# Sequence changes in a minibinder against a bacterial globin

The target is a bacterial globin.

Target sequence: MTDKNAQLIHEITYSFYEVATKDFLIGYQFRKIQEFKSSDPLSPPIEAFKNHLPRIEKFWRVQLIGERLTKEDQRFDLINIHKSLNPNKGEVLRWVKLFNETLDQYEDDSNRDFIKLWRKKVSEFEKRFLTFLF

Starting binder: MKGFTREEKIYFALLAVYLYAAAEASGGELTEDAKEEALDLLMLLMGTDDDEEARRVFEKMLREWEARQ

Modelled complex:
């Protein structure tokens, strides 16, 4: 039931970071939070984000499948990520495009309604960012 | 958004998606349970366990959200 959707959240979150951290236009914003330097600074391995990614994953679990936060979820560092990020309007639009492309890669007959829900959430986040930051 | 830092605007944008969904589920108004969950989410976003600091920021955000309704 929700275990399938939880796994999908994990896979899509990690897949998006593989693309986003290497993207020509927005990758530099994500690379600010690398946990170690790699031999190719423009193509960091996913392991450089290993403490960050589970929190992004939990964020989506809250938004998409209604999970509640626990005391252990409050050990953070989302602040460091947001302090590093200072996107302009075009970068927000690029983020949305890349995320939707990641959703396209995973969409199939068995998950179509859940992916549709996720697209709607992404659209709402785009709207709020554009409204409140610009 | 007068009186908000850049970081607070980012947190507010993320929180607002939750607030609109919760209000819609409750007939257009936030329940006290929804506000408590939203505060927990804000503390996650802020990376703090300082309840007093988070409540001050949250009250500012609720005023802004309500003003935009």
């Amino acid at each position: 039931m929700t275990d399938k959707n939880a796994q999908l959240i994990h896979e899509i979150t990690y897949s998006f970071y593989e693309v986003a951290t290497k993207d020509f236009l927005i990758g530099y914003q994500f690379r600010k939070i690398q946990e170690f330097k790699s031999s190719d600074p423009l193509s960091p391995p996913i392991e450089a984000f290993k403490n960050h990614l589970p929190r992004i994953e939990k964020f989506w679990r809250v938004q998409l499948i209604g999970e509640r936060l626990t005391k252990e979820d409050q050990r953070f560092d989302l602040i460091n990520i947001h302090k590093s990020l200072n996107p302009n309007k075009g970068e927000v639009l690029r983020w949305v495009k890349l995320f939707n492309e990641t959703l396209d890669q995973y969409e199939d007959d068995s998950n179509r309604d859940f992916i549709k829900l996720w697209r709607k959430k992404v659209s709402e986040f785009e709207k709020r960012f554009l409204t409140f930051l610009f | 958004m007068k009186g908000f830092t850049r970081e607070e605007k980012i947190y507010f944008a993320l929180l607002a998606v939750y607030l609109y969904a919760a209000a819609e589920a409750s007939g257009g108004e936030l329940t006290e349970d929804a506000k408590e969950e939203a505060l927990d989410l804000l503390m996650l976003l802020m990376g703090t366990d300082d309840d007093e600091e988070a409540r001050r920021v949250f009250e500012k955000m609720l005023r802004e959200w309500e003003a935009r309704q």

Every structure and binding outcome here comes from computational prediction, and none has been measured.

## D40L

The starting binder is the first template, the design a mutant is built on and compared with. Its Asp40, on helix 2, only grazes target Leu69 and Gln74. What does leucine do here?

Result: Predicted affinity increases, and the mutant becomes the template. Leu40 rests against target Leu69 and makes a backbone hydrogen bond with Gln74, while binder Leu41 gains contact with target Phe59. A nonpolar side chain probably suits Leu69 better than a charged one.

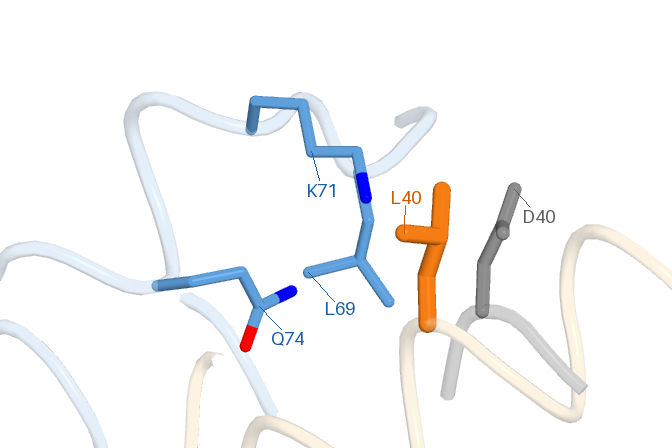
D40L, with the old side chain in gray, the new one in orange, and target Leu69, Lys71 and Gln74 in blue. Each close-up shows one of several predicted models, with close polar atoms joined by dashes; the text goes by what most predictions agree on, which may be fewer bonds.

## Y20D and E37Q

Binder Tyr20, on helix 1, leans on target Arg128. On helix 2, binder Glu37 forms a salt bridge with target Arg68 and a hydrogen bond to the Leu69 backbone. What follows from adding one acid and removing another?

Result: The pair is superior by the score, and both substitutions are kept. Asp20 forms a salt bridge with target Arg128. Gln37 gives up the bridge to target Arg68 but still touches it and retains the backbone bond. The new charge pair may drive the gain, though neither substitution is tested alone.

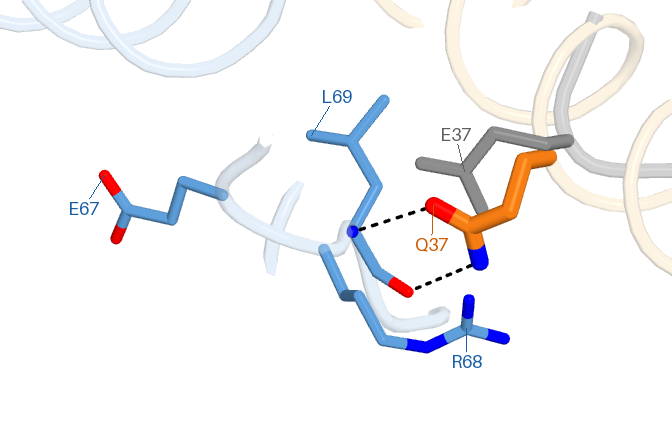
E37Q beside target Glu67, Arg68 and Leu69.

## R6Q and L41P

Binder Arg6, on helix 1, hydrogen-bonds to target Asn86 and the backbones of Pro87 and Leu133. Binder Leu41, on helix 2, touches target Phe59 and Leu69. How do glutamine and proline fare?

Result: The mutant is expected to be a far weaker binder and is set aside. It cannot be placed reliably on the target. Proline lacks the backbone hydrogen that a helix relies on, so disruption of helix 2 is plausible, but R6Q may contribute.

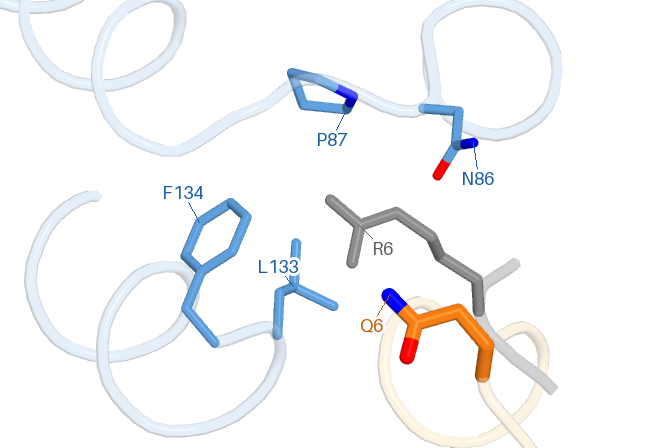
R6Q with target Asn86, Pro87, Leu133 and Phe134.

## A13I and L45R

On binder helix 1, Ala13 sits against target Arg128, Phe129 and Phe132. On helix 2, Leu45 meets target Phe59. What do larger side chains change?

Result: The modelled interface deteriorates, so the template stays. Ile13 additionally reaches target Leu133 and Arg45 still meets Phe59, but binder Met46 loses a backbone hydrogen bond with target His82. Crowding at position 13 or a charge in nonpolar surroundings at 45 could be responsible.

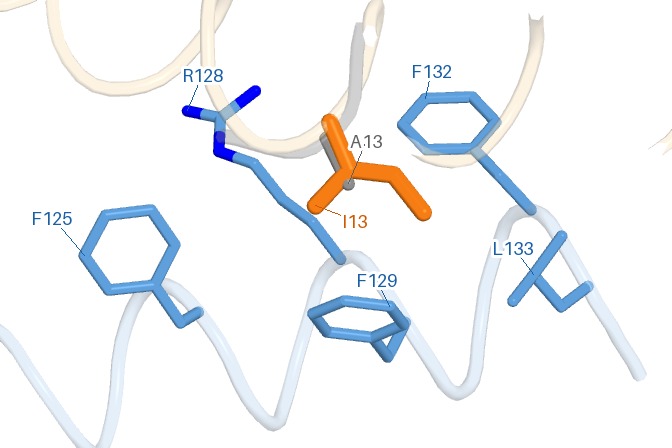
A13I among target Arg128, Phe129, Phe132 and Leu133.

## I10L and D20P

Both sites lie on binder helix 1, where Ile10 touches target Phe129 and Leu133, and Asp20 pairs with target Arg128. How does the helix take leucine and proline?

Result: Predicted affinity decreases, and neither is kept. Leu10 adds target Leu85, but Pro20 makes no lasting contact, and binder Lys9 leaves target Leu133. The lost salt bridge and helix strain from proline are the likeliest costs.

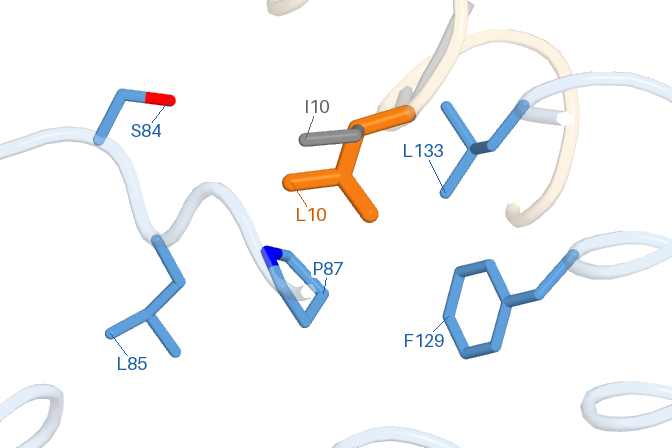
I10L near target Leu85, Pro87, Phe129 and Leu133.

## E7D and D51N

Binder Glu7, on helix 1, brushes target His82 and Ser84. Binder Asp51, on helix 3, forms a salt bridge with target Lys71. What if the first is shortened and the second neutralized?

Result: Predicted affinity is essentially unchanged, and the template stands. Asp7 hydrogen-bonds to target Ser84, while Asn51 loses its hold on the target and binder Leu40 parts from Lys71. Gains and losses may cancel, or each may be small.

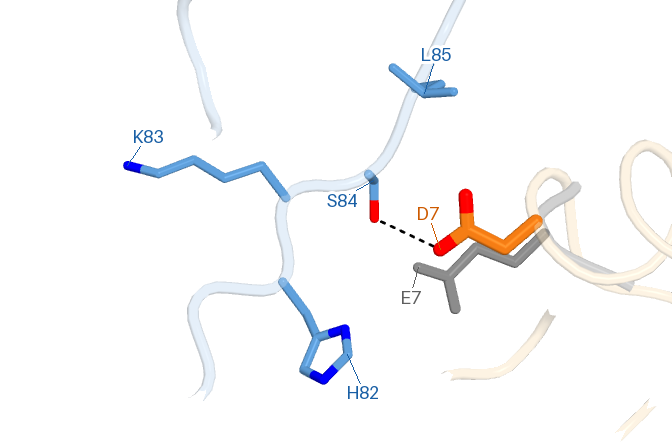
E7D alongside target His82, Lys83, Ser84 and Leu85.

## M61L

Met61, on binder helix 3, has no consistent contact with the target. Does leucine make a difference?

Result: The mutant is about level by the score and is not carried forward. Leu61 also stays out of the interface, as might be expected of a conservative swap away from the target. Binder Ala13 loses contact with target Phe132 at no evident cost.

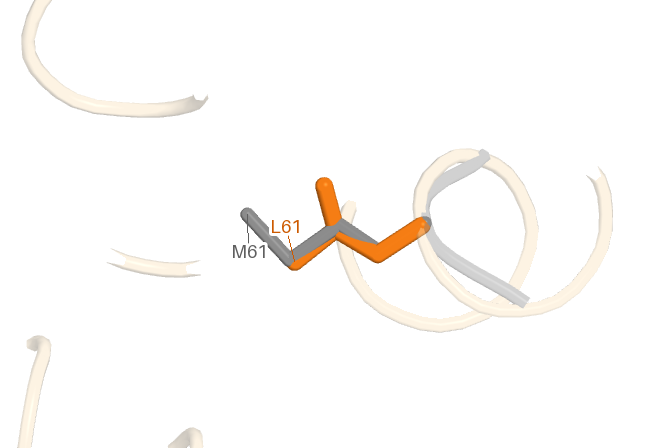
M61L, with no target residue near enough to draw.

## A16D and D51E

Binder Ala16, on helix 1, lies just within reach of target Arg128 and Phe132, while binder Asp51 pairs with target Lys71. What comes of a new acid at 16 and a longer one at 51?

Result: The mutant is expected to be a stronger binder and becomes the template. Asp16 lies against target Phe132 and forms a salt bridge with Arg128, while Glu51 preserves the Lys71 bridge. Binder Ala13 no longer touches Phe132. Binder Asp16 and Asp20, a helical turn apart, now share one arginine, which plausibly explains the gain, although D51E may also help.

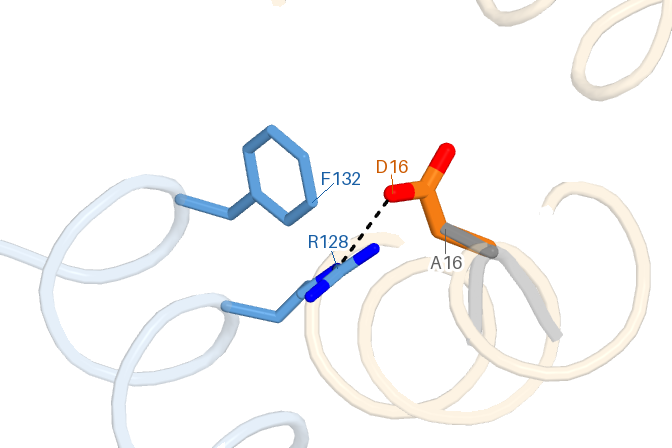
A16D next to target Arg128 and Phe132.

## A13I and R68F

Binder Ala13 now touches target Arg128 and Phe129. The binder's own Arg68, on helix 3, rests on target Phe132. How do two bulky nonpolar replacements compare?

Result: They are inferior by the score and are dropped. Both Ile13 and Phe68 touch target Phe132, but binder Asp16 loses that contact, and binder Leu44 loses target Lys58 and Phe59. Isoleucine may be wedging the surfaces apart, though its effect cannot be separated from that of R68F.

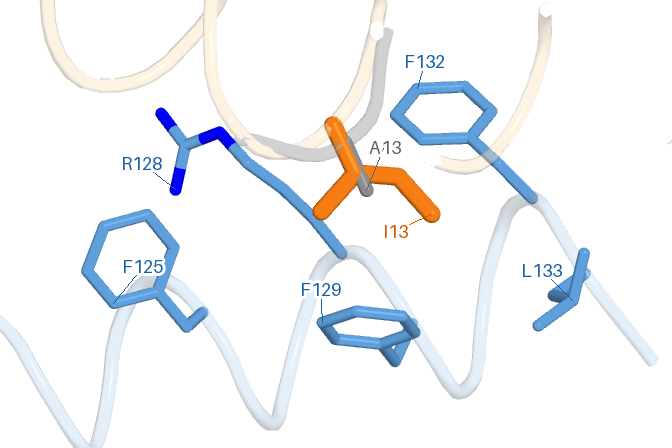
A13I facing target Phe125, Arg128, Phe129 and Phe132.

## R6M and L44E

Binder Arg6 hydrogen-bonds to target Asn86, Pro87 and Leu133. Binder Leu44, on helix 2, nestles among target Arg55, Lys58, Phe59 and Phe76. What happens when the charged site turns nonpolar and the nonpolar site turns acidic?

Result: Predicted affinity holds roughly steady, leaving the template in place. Met6 touches target Leu133 without the hydrogen bonds, and Glu44 trades packing for salt bridges with target Arg55 and Lys58. These bridges may offset the losses.

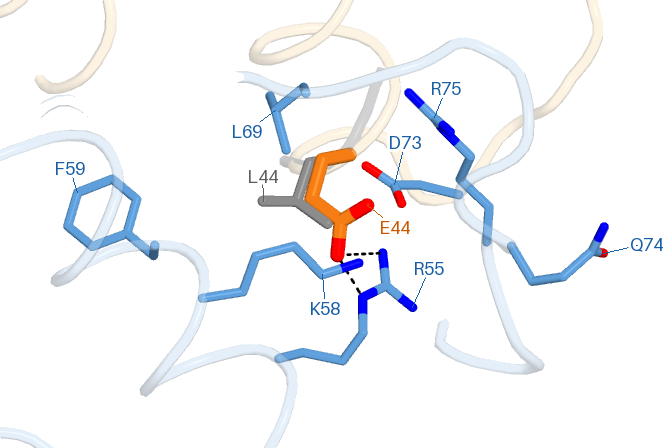
L44E amid target Arg55, Lys58, Phe59 and Gln74.

## L14F

On binder helix 1, Leu14 contacts an aromatic cluster of target Phe59, Phe125 and Phe129. How does another ring fit?

Result: The mutant is comparable by the score, and leucine stays. Phe14 meets the same partners. Binder Lys9 and Ala13 gain contact with target Phe132, while binder Asp16 and Leu44 lose some packing. The cluster seems to accept either hydrophobic side chain.

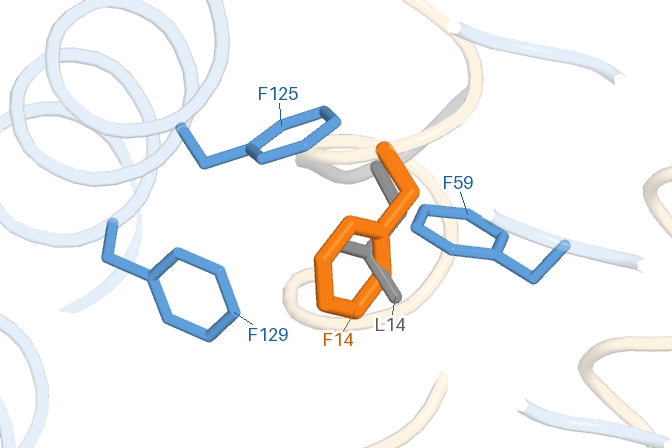
L14F with target Phe59, Phe125 and Phe129.

## R6T and L41F

Binder Arg6 bonds to target Asn86, Pro87 and Leu133, and binder Leu41 now lies against target Val62 and Leu69. What is the effect of shrinking one and enlarging the other?

Result: Expected binding is much the same, so neither is adopted. Thr6 touches target Asn86 but makes none of arginine's hydrogen bonds. Phe41 keeps leucine's partners and adds target Phe59 and Gln63. Broader packing may compensate, or those bonds may matter little.

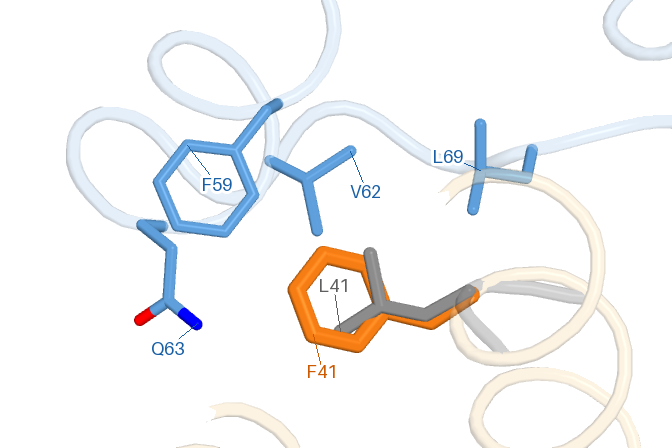
L41F beside target Phe59, Val62, Gln63 and Leu69.

## V17F and E51Q

Binder Val17, on helix 1, fits against target Glu124, Phe125 and Arg128, and binder Glu51 pairs with target Lys71. How do a ring and a neutral amide perform?

Result: The modelled interface deteriorates, and the template is retained. Phe17 extends to target Lys121, but Gln51 has no stable partner. Excess bulk at 17, the missing salt bridge, or both could account for the drop.

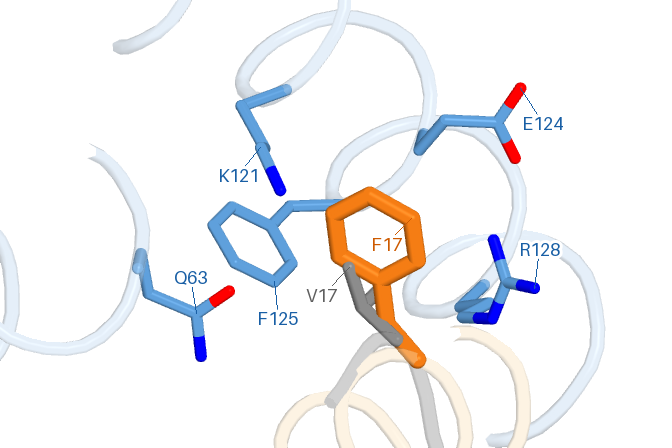
V17F near target Lys121, Glu124, Phe125 and Arg128.

## D20Y and L40Y

Binder Asp20 bridges to target Arg128, while binder Leu40 lines the target loop at Leu69, Thr70 and Lys71. What does tyrosine do in both places?

Result: This mutant is expected to be a weaker binder and is not kept. Tyr40 preserves leucine's contacts, whereas Tyr20 only skims Arg128. That suggests the lost salt bridge is the main cost, in line with the earlier mutants at position 20.

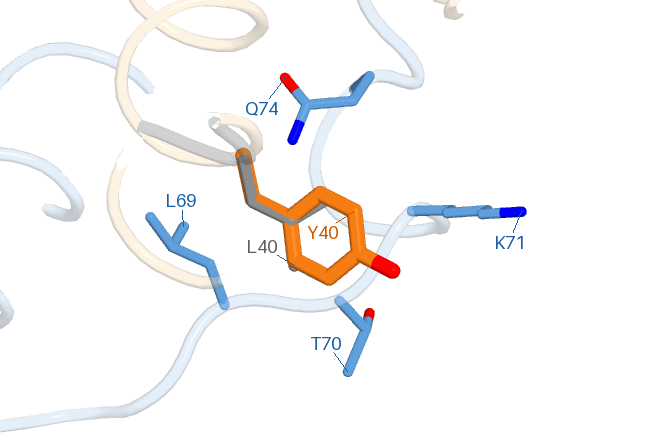
L40Y along target Leu69, Thr70, Lys71 and Gln74.

## R6K and A13M

On binder helix 1, Arg6 hydrogen-bonds to target Asn86, Pro87 and Leu133, and Ala13 abuts target Arg128 and Phe129. How do flexible lysine and methionine behave?

Result: Predicted affinity decreases, and the template stays. Lys6 merely touches target Asn86. Met13 reaches target Phe132, but binder Met1, Phe12 and Asp16 all lose contact with that ring. Since other mutants give up Arg6 without a net penalty, bulk at 13 is the likelier cause.

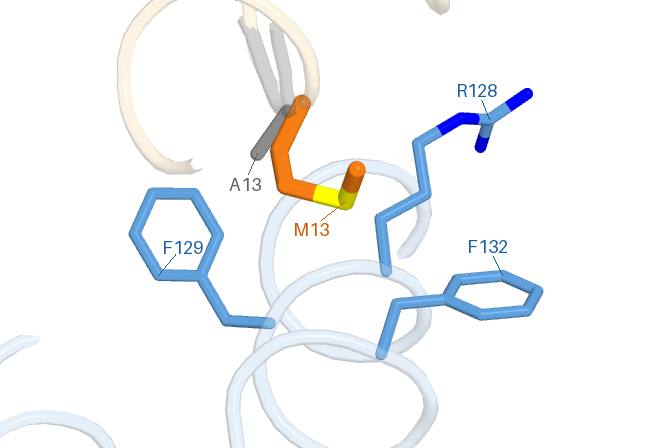
A13M against target Arg128, Phe129 and Phe132.

## V17Q and Y18T

Binder Val17 contacts target Glu124, Phe125 and Arg128, and its helix 1 neighbour Tyr18 touches target Val62. What do glutamine and threonine bring?

Result: The pair is inferior by the score and is discarded. Gln17 keeps valine's partners, and Thr18 exchanges Val62 for a hydrogen bond to target Gln63. The contacts alone do not explain the decline, though burying a polar amide beside target Phe125 may be costly.

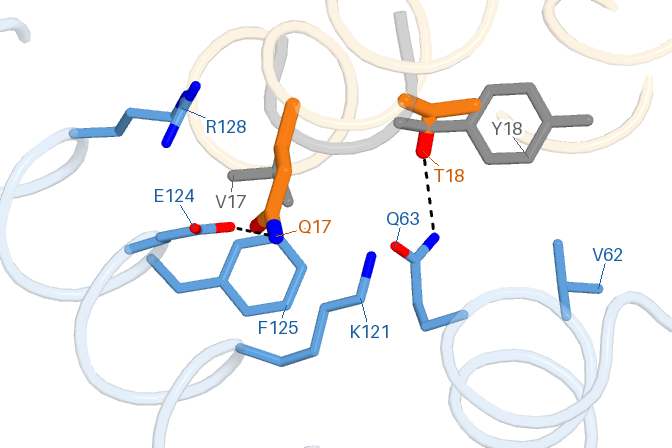
V17Q and Y18T with target Val62, Gln63, Glu124, Phe125 and Arg128.

## The final design and what the target wants

The best design is the A16D and D51E mutant, which also carries D40L, Y20D and E37Q. It is expected to be a far stronger binder than the starting sequence, and its interface is predicted with confidence.

Final binder: MKGFTREEKIYFALLDVYLDAAAEASGGELTEDAKEQALLLLMLLMGTDDEEEARRVFEKMLREWEARQ

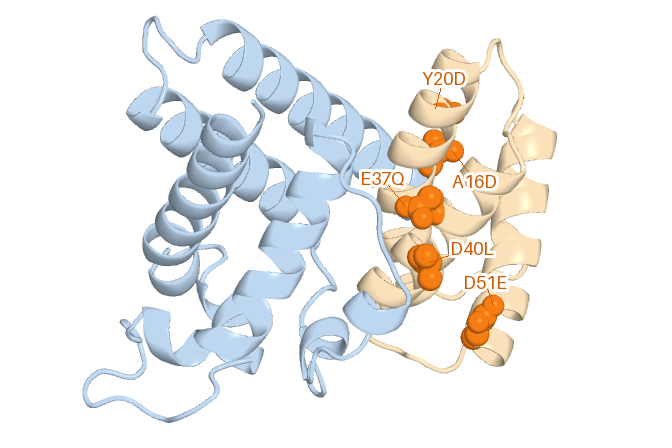
The final complex, with the target in pale blue, the binder in pale orange, and side chains that differ from the start as orange spheres.

The predictions favor a nonpolar core edged with acids. On binder helix 1, Ile10, Leu14 and Val17 cover a target surface that includes Phe59, Phe125, Phe129 and Leu133, and phenylalanine is tolerated at 14. On helix 2, Leu40, Leu41, Leu44 and Leu45 engage the target around Phe59, Val62 and Leu69. Leucine in place of aspartate at 40 is the only gain traced to a single substitution.

Around this core, the favored design sets acids opposite the target's basic residues: binder Asp16 and Asp20 with target Arg128, binder Asp33 with target Arg68, and binder Glu51 with target Lys71. Neutral glutamine suffices at binder position 37, and Arg6 appears replaceable in some combinations.

What to avoid is less certain, because it rests on paired substitutions. The predictions favor keeping proline out of the contacting helices, keeping binder position 13 as small as alanine, leaving 17 compact and nonpolar, and preserving the acid at 20.